# Binding cephalosporin hydroxylase with an antibody Fv

The target is cephalosporin hydroxylase from Pseudomonas, possibly a single domain of it: MQVFSQGVNGANRWKGLPLLKGVYDFTLYPLMLEHIKPATIFEFGSEAGGSAVWLADLMRMFNLDCHVYSVDLAPPLTRHDQVTFIQGDAHSPEKTFPADFLRQAPHPWLVIEDSHVNIGGILAHFSAHMQPGDYFIIEDENAESEIGQHLLLNPNQYRVDTFFTDYFGYNATCSPDQILAFMPA

The starting binder is an Fv with a heavy and a light chain: VH: QVQLVQSGAEVKKPGASVKVSCKASGYTFTNKNIHWVRQAPGQRLEWMGWIRLGNGETRYSQKFQDRVTITRDTSTTTAYMELSSLRSEDTAVYYCALGPISPWSKLPDIWGQGTMVTVSS VL: DIVMTQSPDSLAVSLGERATINCKSSQSLQIWDDEKNLLAWYQQKPGQPPNLLIYWADERASGVPDRFSGSGSGTDFTLTISSLQAEDVAVYYCHQYFSFPPTFGGGTKVEIK

Backbone model:
Amino acid sequence: MQVFSQGVNGANRWKGLPLLKGVYDFTLYPLMLEHIKPATIFEFGSEAGGSAVWLADLMRMFNLDCHVYSVDLAPPLTRHDQVTFIQGDAHSPEKTFPADFLRQAPHPWLVIEDSHVNIGGILAHFSAHMQPGDYFIIEDENAESEIGQHLLLNPNQYRVDTFFTDYFGYNATCSPDQILAFMPA
Amino acid sequence: QVQLVQSGAEVKKPGASVKVSCKASGYTFTNKNIHWVRQAPGQRLEWMGWIRLGNGETRYSQKFQDRVTITRDTSTTTAYMELSSLRSEDTAVYYCALGPISPWSKLPDIWGQGTMVTVSS
Amino acid sequence: DIVMTQSPDSLAVSLGERATINCKSSQSLQIWDDEKNLLAWYQQKPGQPPNLLIYWADERASGVPDRFSGSGSGTDFTLTISSLQAEDVAVYYCHQYFSFPPTFGGGTKVEIK
Repeated sequence: MQVFSQGVNGANRWKGLPLLKGVYDFTLYPLMLEHIKPATIFEFGSEAGGSAVWLADLMRMFNLDCHVYSVDLAPPLTRHDQVTFIQGDAHSPEKTFPADFLRQAPHPWLVIEDSHVNIGGILAHFSAHMQPGDYFIIEDENAESEIGQHLLLNPNQYRVDTFFTDYFGYNATCSPDQILAFMPA
Repeated sequence: QVQLVQSGAEVKKPGASVKVSCKASGYTFTNKNIHWVRQAPGQRLEWMGWIRLGNGETRYSQKFQDRVTITRDTSTTTAYMELSSLRSEDTAVYYCALGPISPWSKLPDIWGQGTMVTVSS
Repeated sequence: DIVMTQSPDSLAVSLGERATINCKSSQSLQIWDDEKNLLAWYQQKPGQPPNLLIYWADERASGVPDRFSGSGSGTDFTLTISSLQAEDVAVYYCHQYFSFPPTFGGGTKVEIK
């Protein structure tokens, strides 16, 4: 049985920036990054920029070339050499990341949905360009129906990576279907 | 600290081919890409194509795509540009350069020293 | 292809004076509506490769003196050398990296008057 603390989520910082992650995520993300070794991370929902900077710093500490694209309607002023903060609307992911952009972005990809809007649209847009080794993480437990609908319509496209969803025990993350490995049959 | 070191100057006759090398040193083999750009005397820089060193994926300028072949050797971290059916107007300095790690990101400032290719009868 | 047009073709400026170089692209280079533009400025001296001065239209590359500045958005861009030094004699090129093929301007030769 996992245990969450609301106060712990609000207390975490990275380089002085708020980092709104659960305590289990602080273990899971480094493990996922080392497993996936993403060359490109796409993040929807930048907040103050803490998570984007944290992920970029972790990849640098692992001595892996990686660039983070972090999208928000109101991007932060934070700067980092390995992060591009983008003003963009998650309802129109094709405008932020058009096909020509995505064809140039090196794989493996890690796509993190944390804006809590248009999860189905973001899934659909990126799924058209995904390759084996790419991952999709949805950090919104309330998105189970949108994720389930996409997976139902595309049954051989993703697998839930239960090594990560169940790392601290059954349902130790926010949702058992939030960590999707692109593994087309 | 990344450096790009190119092969030496070449003199060729019309109709021949030339192969220029670009060795990347001081860097671990990763997702880097190498662009090839040429500059005829007194002319602007002209992009020819690129290769991603990690997987060998290439993209060519439409102007050159039927005459240029870009390859790499992962064991030596070296890119090669071969231009065939040479003409006198192919006389130029040929450069390799690093591109951005990911699209639309920070633009690096790392260029090879240039390789002069002279095509004359 | 995106056509890059520079003006003037050559420019003679007294030491310590301001030099201004203009570049126009045939289509907008602006991305993400956040004022980023995929335009770079290069300096090239005889017998040398190009040297990056500015990227994203207004960001100085590492080690570039603060007398070099870039401005502009969309299709109209400017490189300014606020106080010309002897070592700034070179040809300057604008460059778009918005779309393939990436293209360069025709160059502006800067000389001391």

The site spans target strands (His67, Tyr69, Thr84, Ile86, Gln87), helical residues (Thr96, Asp100, Phe101, Arg103, Gln104) and loops (Asp65, Cys66, Pro98, Ala105, Pro106). Numbering runs sequentially along each chain, without an antibody numbering scheme.

All structures and outcomes here are computed, not measured. Each mutant is compared with its parent, the best design up to that point.

## 1. Light D34I

Problem. Judge the light D34I mutant: does predicted binding drop?

Solution. Yes, it drops sharply. In CDR-L1, light Asp34 only grazes target Phe85 and Gln87, yet with isoleucine no reliable pose emerges. Such faint contacts do not explain the loss. A branched, hydrophobic side chain may disturb the loop's shape or solvation. The starting design remains the parent.

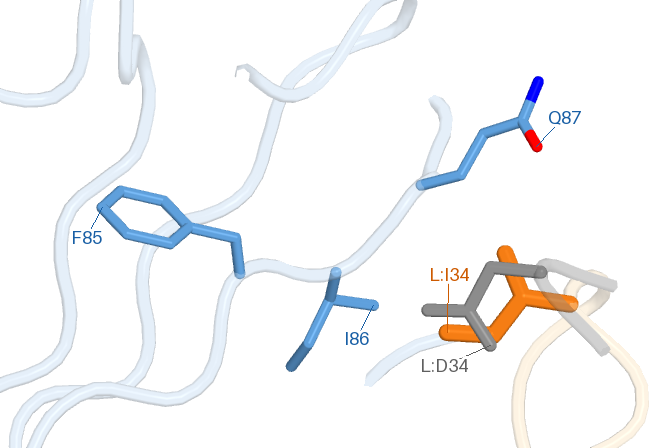
Light D34I near target Phe85, Ile86 and Gln87, with the old side chain gray, the new one orange and target residues blue. The close-ups each come from a single predicted structure, whose polar contacts are dashed; the discussion ignores those that don't recur across predictions.

## 2. Heavy S102Y

Problem. Determine whether predicted binding rises after heavy S102Y, in CDR-H3.

Solution. Yes, it rises greatly. Serine lies against target His67 and Tyr69. Tyrosine keeps His67, reaches Cys66 and Pro106, and hydrogen-bonds to the Cys66 backbone. Its ring plausibly covers surface that serine cannot. Heavy Ile101 also meets target Pro106, and light Asp33 and Asp34 hydrogen-bond to the target Gln87 backbone. This mutant becomes the parent.

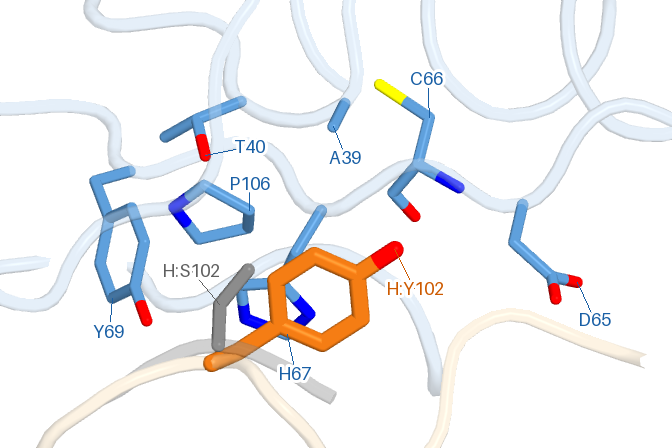
Heavy S102Y with target Asp65, Cys66, His67, Tyr69 and Pro106.

## 3. Heavy P103A

Problem. How does heavy P103A affect the predicted thermodynamic favourability of binding?

Solution. It goes down steeply. This CDR-H3 proline rests on target Phe101, Gln104 and Ala105, while its backbone hydrogen-bonds to Tyr69. Alanine retains only Gln104. The pose shifts, and heavy Arg52, Arg59 and Tyr102 lose their polar links to the target. Proline's ring probably both fills this spot and stiffens the loop, so it stays.

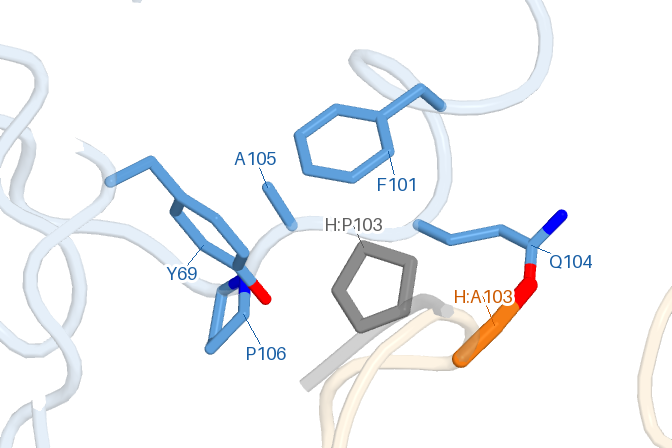
Heavy P103A with target Tyr69, Phe101, Gln104, Ala105 and Pro106.

## 4. Heavy R59K

Problem. Is heavy R59K, in CDR-H2, predicted to improve binding, or is it a liability?

Solution. Neither; it is about neutral. Arginine forms a salt bridge with target Asp100, whereas lysine, though also positive, finds no lasting partner. Light Trp32 gains contact with target Phe101 as a few contacts elsewhere lapse. The bridge seems to add little, perhaps because water competes for both charges. The parent stands.

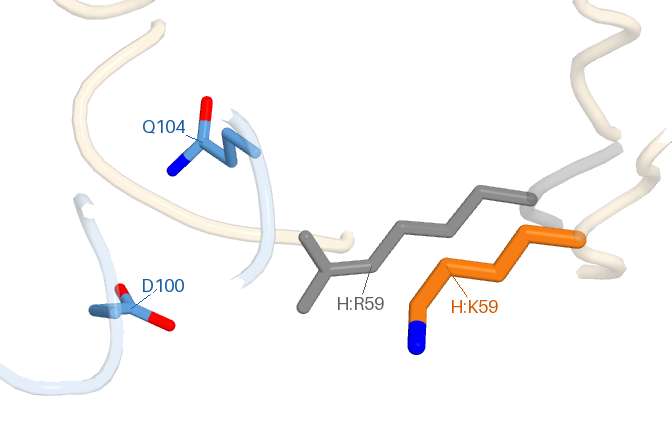
Heavy R59K with target Asp100 and Gln104.

## 5. Heavy R52S

Problem. Which better describes the heavy R52S mutant: a stronger predicted binder than the parent, or a weaker one?

Solution. Neither; it is roughly equivalent. From CDR-H2, arginine hydrogen-bonds to the target Gln104 backbone and leans on Pro106. The short serine holds neither contact. Heavy Asn31 moves from target Asp65 to Pro106, which may partly compensate. Arginine appears dispensable, but the change brings no gain and is dropped.

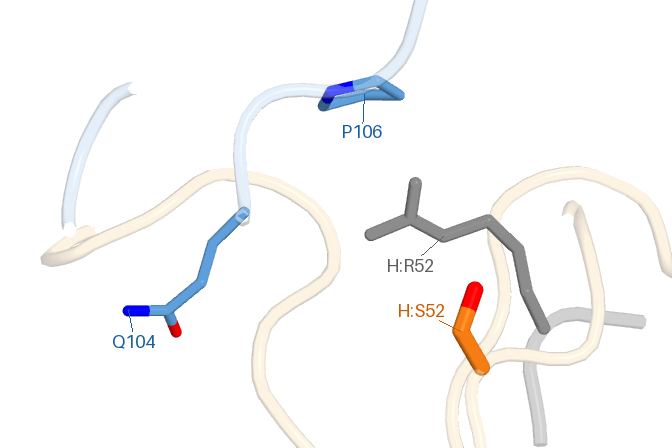
Heavy R52S with target Gln104 and Pro106.

## 6. Heavy S105T

Problem. Judge the heavy S105T mutant: does predicted binding drop?

Solution. No, it climbs. In the parent, this CDR-H3 serine makes no consistent contact with the target. Threonine settles against target His67 and Tyr69. Its extra methyl group likely closes a small gap beside these rings while the hydroxyl is preserved. The new parent carries heavy S102Y and S105T.

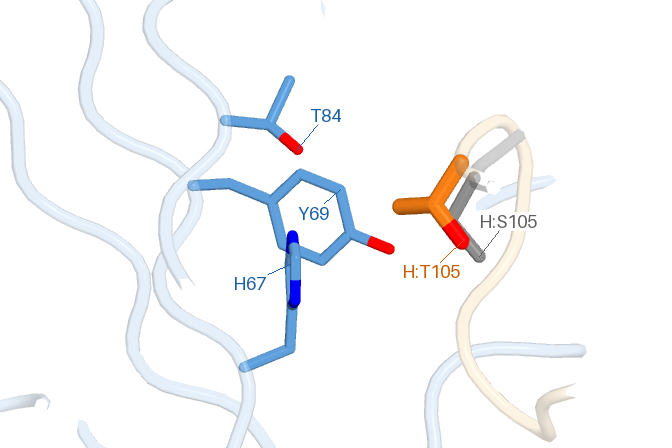
Heavy S105T with target His67, Tyr69 and Thr84.

## 7. Heavy N31R

Problem. Determine whether predicted binding rises after heavy N31R, in CDR-H1.

Solution. No, it stays about flat. Asparagine touches and hydrogen-bonds to target Asp65. Arginine reaches further, bonding to the backbones of target Lys37, Pro38 and Asp65 and contacting Ala39. Heavy Tyr102 also gains a bond to the Asp65 backbone, but heavy Arg59 loses its salt bridge. The cost of ordering and desolvating a long side chain may cancel the new bonds. Asparagine stays.

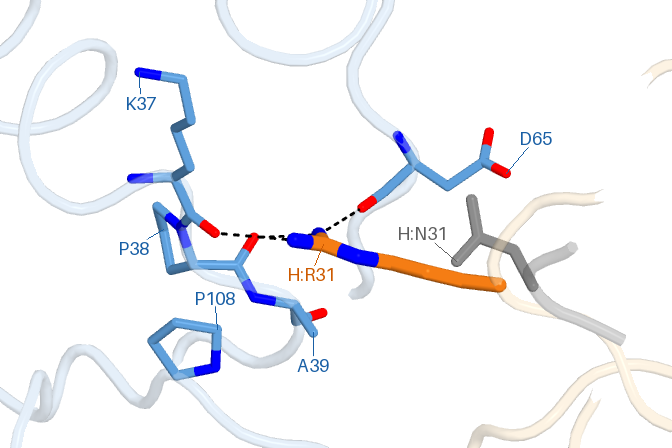
Heavy N31R with target Lys37, Pro38, Ala39 and Asp65.

## 8. Light E59K

Problem. How does light E59K affect the predicted thermodynamic favourability of binding?

Solution. It is essentially unaffected. In CDR-L2, glutamate pairs with target Arg79. Lysine reverses the charge and makes no stable contact. That even a reversal is tolerated suggests a peripheral salt bridge of little value. The parent is unchanged.

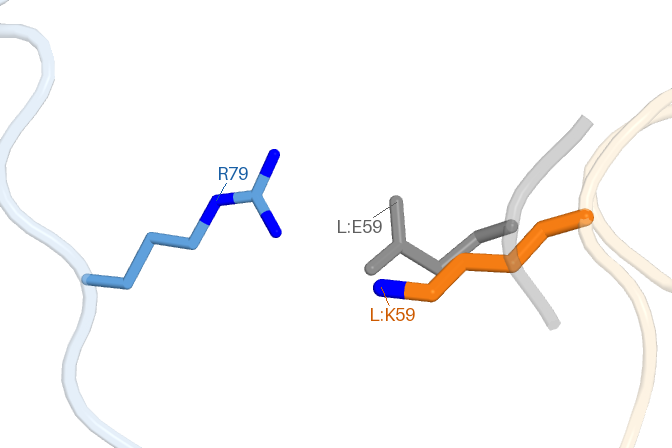
Light E59K with target Arg79.

## 9. Heavy R59Y

Problem. Is heavy R59Y predicted to improve binding, or is it a liability?

Solution. It improves predicted binding. Tyrosine gives up the salt bridge to target Asp100 and lies against Arg103, whose side chain can suit an aromatic face. Heavy Trp50 gains contact with target Gln104 and heavy Pro103 with Tyr69. Heavy Asn31 trades target Asp65 for Pro106, which heavy Ile101 releases.

Lysine also loses the bridge but gains nothing overall, so the benefit likely comes from the ring and the packing around it. R59Y joins the parent.

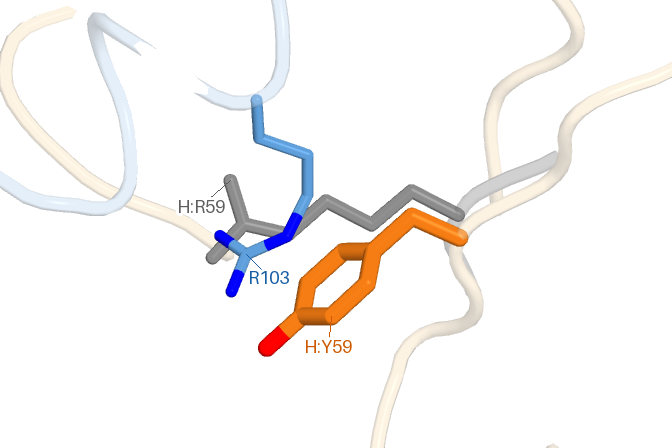
Heavy R59Y with target Arg103, the old binder laid onto the new pose.

## 10. Heavy P103S

Problem. Which better describes the heavy P103S mutant: a stronger predicted binder than the parent, or a weaker one?

Solution. A much weaker one. Proline now nestles among target Tyr69, Phe101, Gln104 and Ala105 and keeps its backbone bond to Tyr69. With serine, the model cannot place the binder confidently. Like alanine, serine lacks the ring, and its hydroxyl probably suits this largely nonpolar spot poorly. Proline is retained.

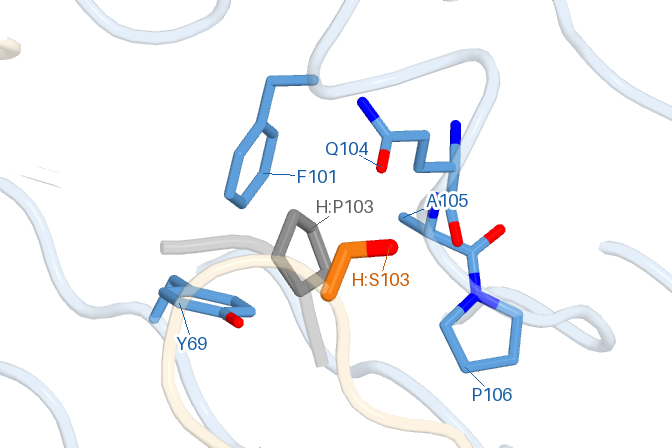
Heavy P103S with target Tyr69, Phe101, Gln104, Ala105 and Pro106.

## 11. Heavy P103G

Problem. Judge the heavy P103G mutant: does predicted binding drop?

Solution. Yes, drastically, and again no dependable pose is found. Glycine removes the side chain that fits between target Tyr69, Phe101, Gln104 and Ala105, and it frees the backbone. Alanine, serine and glycine together point to a need for proline's shape, its rigidity or both. The parent stands.

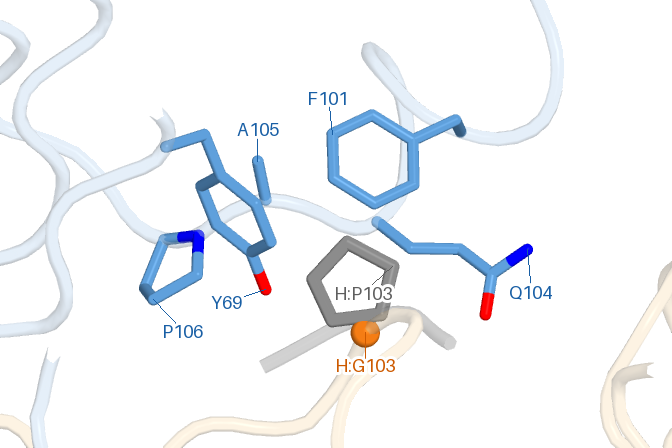
Heavy P103G with target Tyr69, Phe101, Gln104, Ala105 and Pro106.

## 12. Heavy W104F

Problem. Determine whether predicted binding rises after heavy W104F, in CDR-H3.

Solution. No, it stays roughly level. Tryptophan covers target Pro98 and Phe101, while phenylalanine covers only Phe101. Light Ile31 picks up Pro98, and light Trp32 loses touch with target Tyr69. A smaller ring against Phe101 appears sufficient, though with no advantage the parent keeps tryptophan.

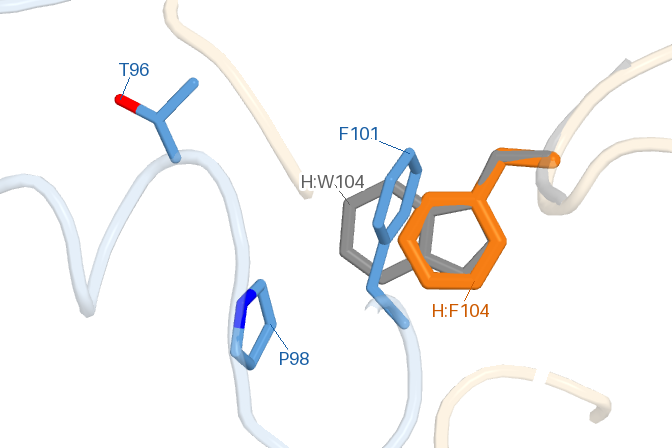
Heavy W104F with target Thr96, Pro98 and Phe101.

## 13. Heavy W104Y

Problem. How does heavy W104Y affect the predicted thermodynamic favourability of binding?

Solution. It is largely unaffected. Tyrosine also keeps target Phe101 and lets go of Pro98, while heavy Trp50 parts from target Gln104. No neighbour gains Pro98 here, so that contact looks optional. The aromatic contact with Phe101 is what these side chains share. Tryptophan stays.

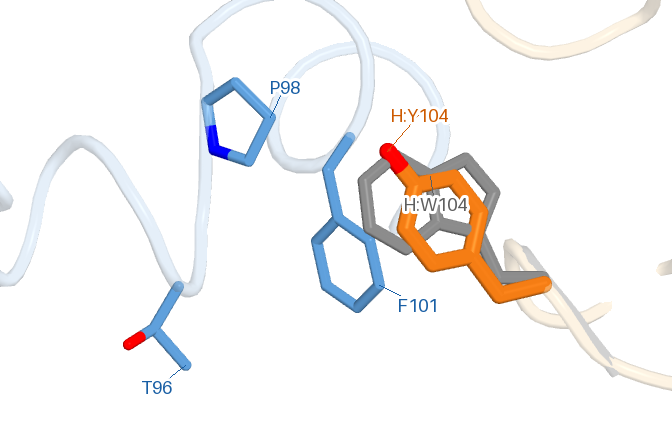
Heavy W104Y with target Thr96, Pro98 and Phe101.

## 14. Light F100Y

Problem. Is light F100Y, in CDR-L3, predicted to improve binding, or is it a liability?

Solution. It is a liability in the model. Phenylalanine sits against target Asp100, Arg103 and Gln104, with a backbone hydrogen bond to Asp100. Tyrosine gains a hydrogen bond to Gln104 but loses that backbone bond and the Arg103 contact. Heavy Trp50 also leaves target Gln104. Accommodating the hydroxyl may nudge the ring out of a better position. The change is not kept.

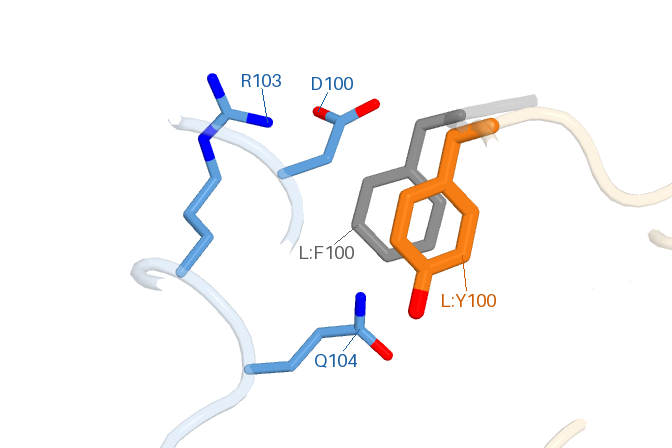
Light F100Y with target Asp100, Arg103 and Gln104.

## 15. Heavy Y102G

Problem. Which better describes the heavy Y102G mutant: a stronger predicted binder than the parent, or a weaker one?

Solution. A weaker one. Glycine merely brushes target Tyr69, giving up tyrosine's packing on Cys66, His67 and Pro106 and its bond to the Cys66 backbone. Heavy Tyr27, Phe29 and Asn31 find new contacts at target Asp65, Asn63 and Ala39, respectively, but other packing loosens. As with serine, a small residue seems to leave useful surface uncovered. Tyrosine remains.

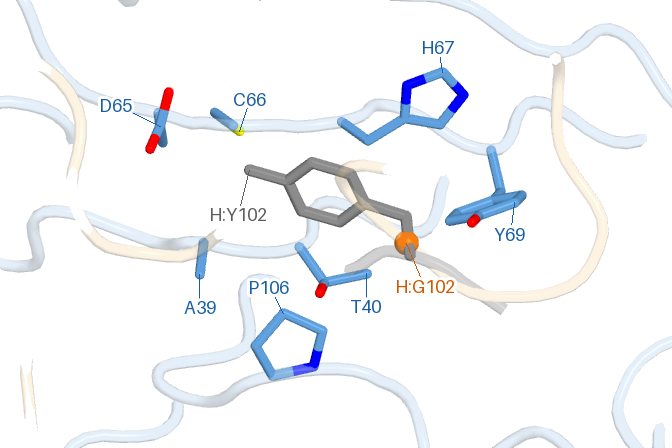
Heavy Y102G with target Asp65, Cys66, His67, Tyr69 and Pro106.

## What this target wants from a binder

The best design is mutant 9, which carries heavy R59Y, S102Y and S105T. It has a confidently modelled interface and is predicted to bind far better than the start.

Its sequence is: VH: QVQLVQSGAEVKKPGASVKVSCKASGYTFTNKNIHWVRQAPGQRLEWMGWIRLGNGETYYSQKFQDRVTITRDTSTTTAYMELSSLRSEDTAVYYCALGPIYPWTKLPDIWGQGTMVTVSS VL: DIVMTQSPDSLAVSLGERATINCKSSQSLQIWDDEKNLLAWYQQKPGQPPNLLIYWADERASGVPDRFSGSGSGTDFTLTISSLQAEDVAVYYCHQYFSFPPTFGGGTKVEIK

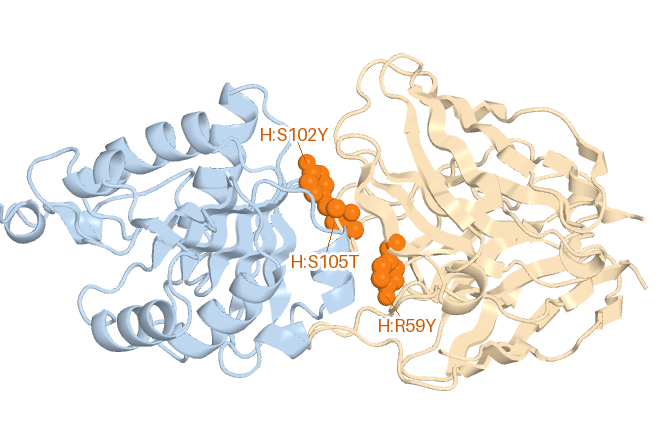
The whole final complex, with the target pale blue, the binder pale orange and side chains that differ from the start as orange spheres.

The predictions favour an interface centred on CDR-H3. They call for tyrosine at heavy 102 against target Cys66, His67 and Pro106, and proline at heavy 103 among target Tyr69, Phe101, Gln104 and Ala105. Heavy 104 accepts tryptophan, phenylalanine or tyrosine against target Phe101, and heavy 105 prefers threonine to serine beside target His67.

Along the target's Asp100 to Gln104 stretch, they favour tyrosine at heavy 59 and phenylalanine at light 100. Light Trp32 also makes broad contact, including target Thr84, Ile86 and Thr96, but its importance is untested.

The predictions argue against small residues at heavy 102, replacing heavy Pro103, adding a hydroxyl at light 100 and placing isoleucine at light 34. The salt bridges tested, and the polar contacts at heavy 31 and 52, make little computed difference. Well-fitted packing appears to matter more here than extra hydrogen bonds.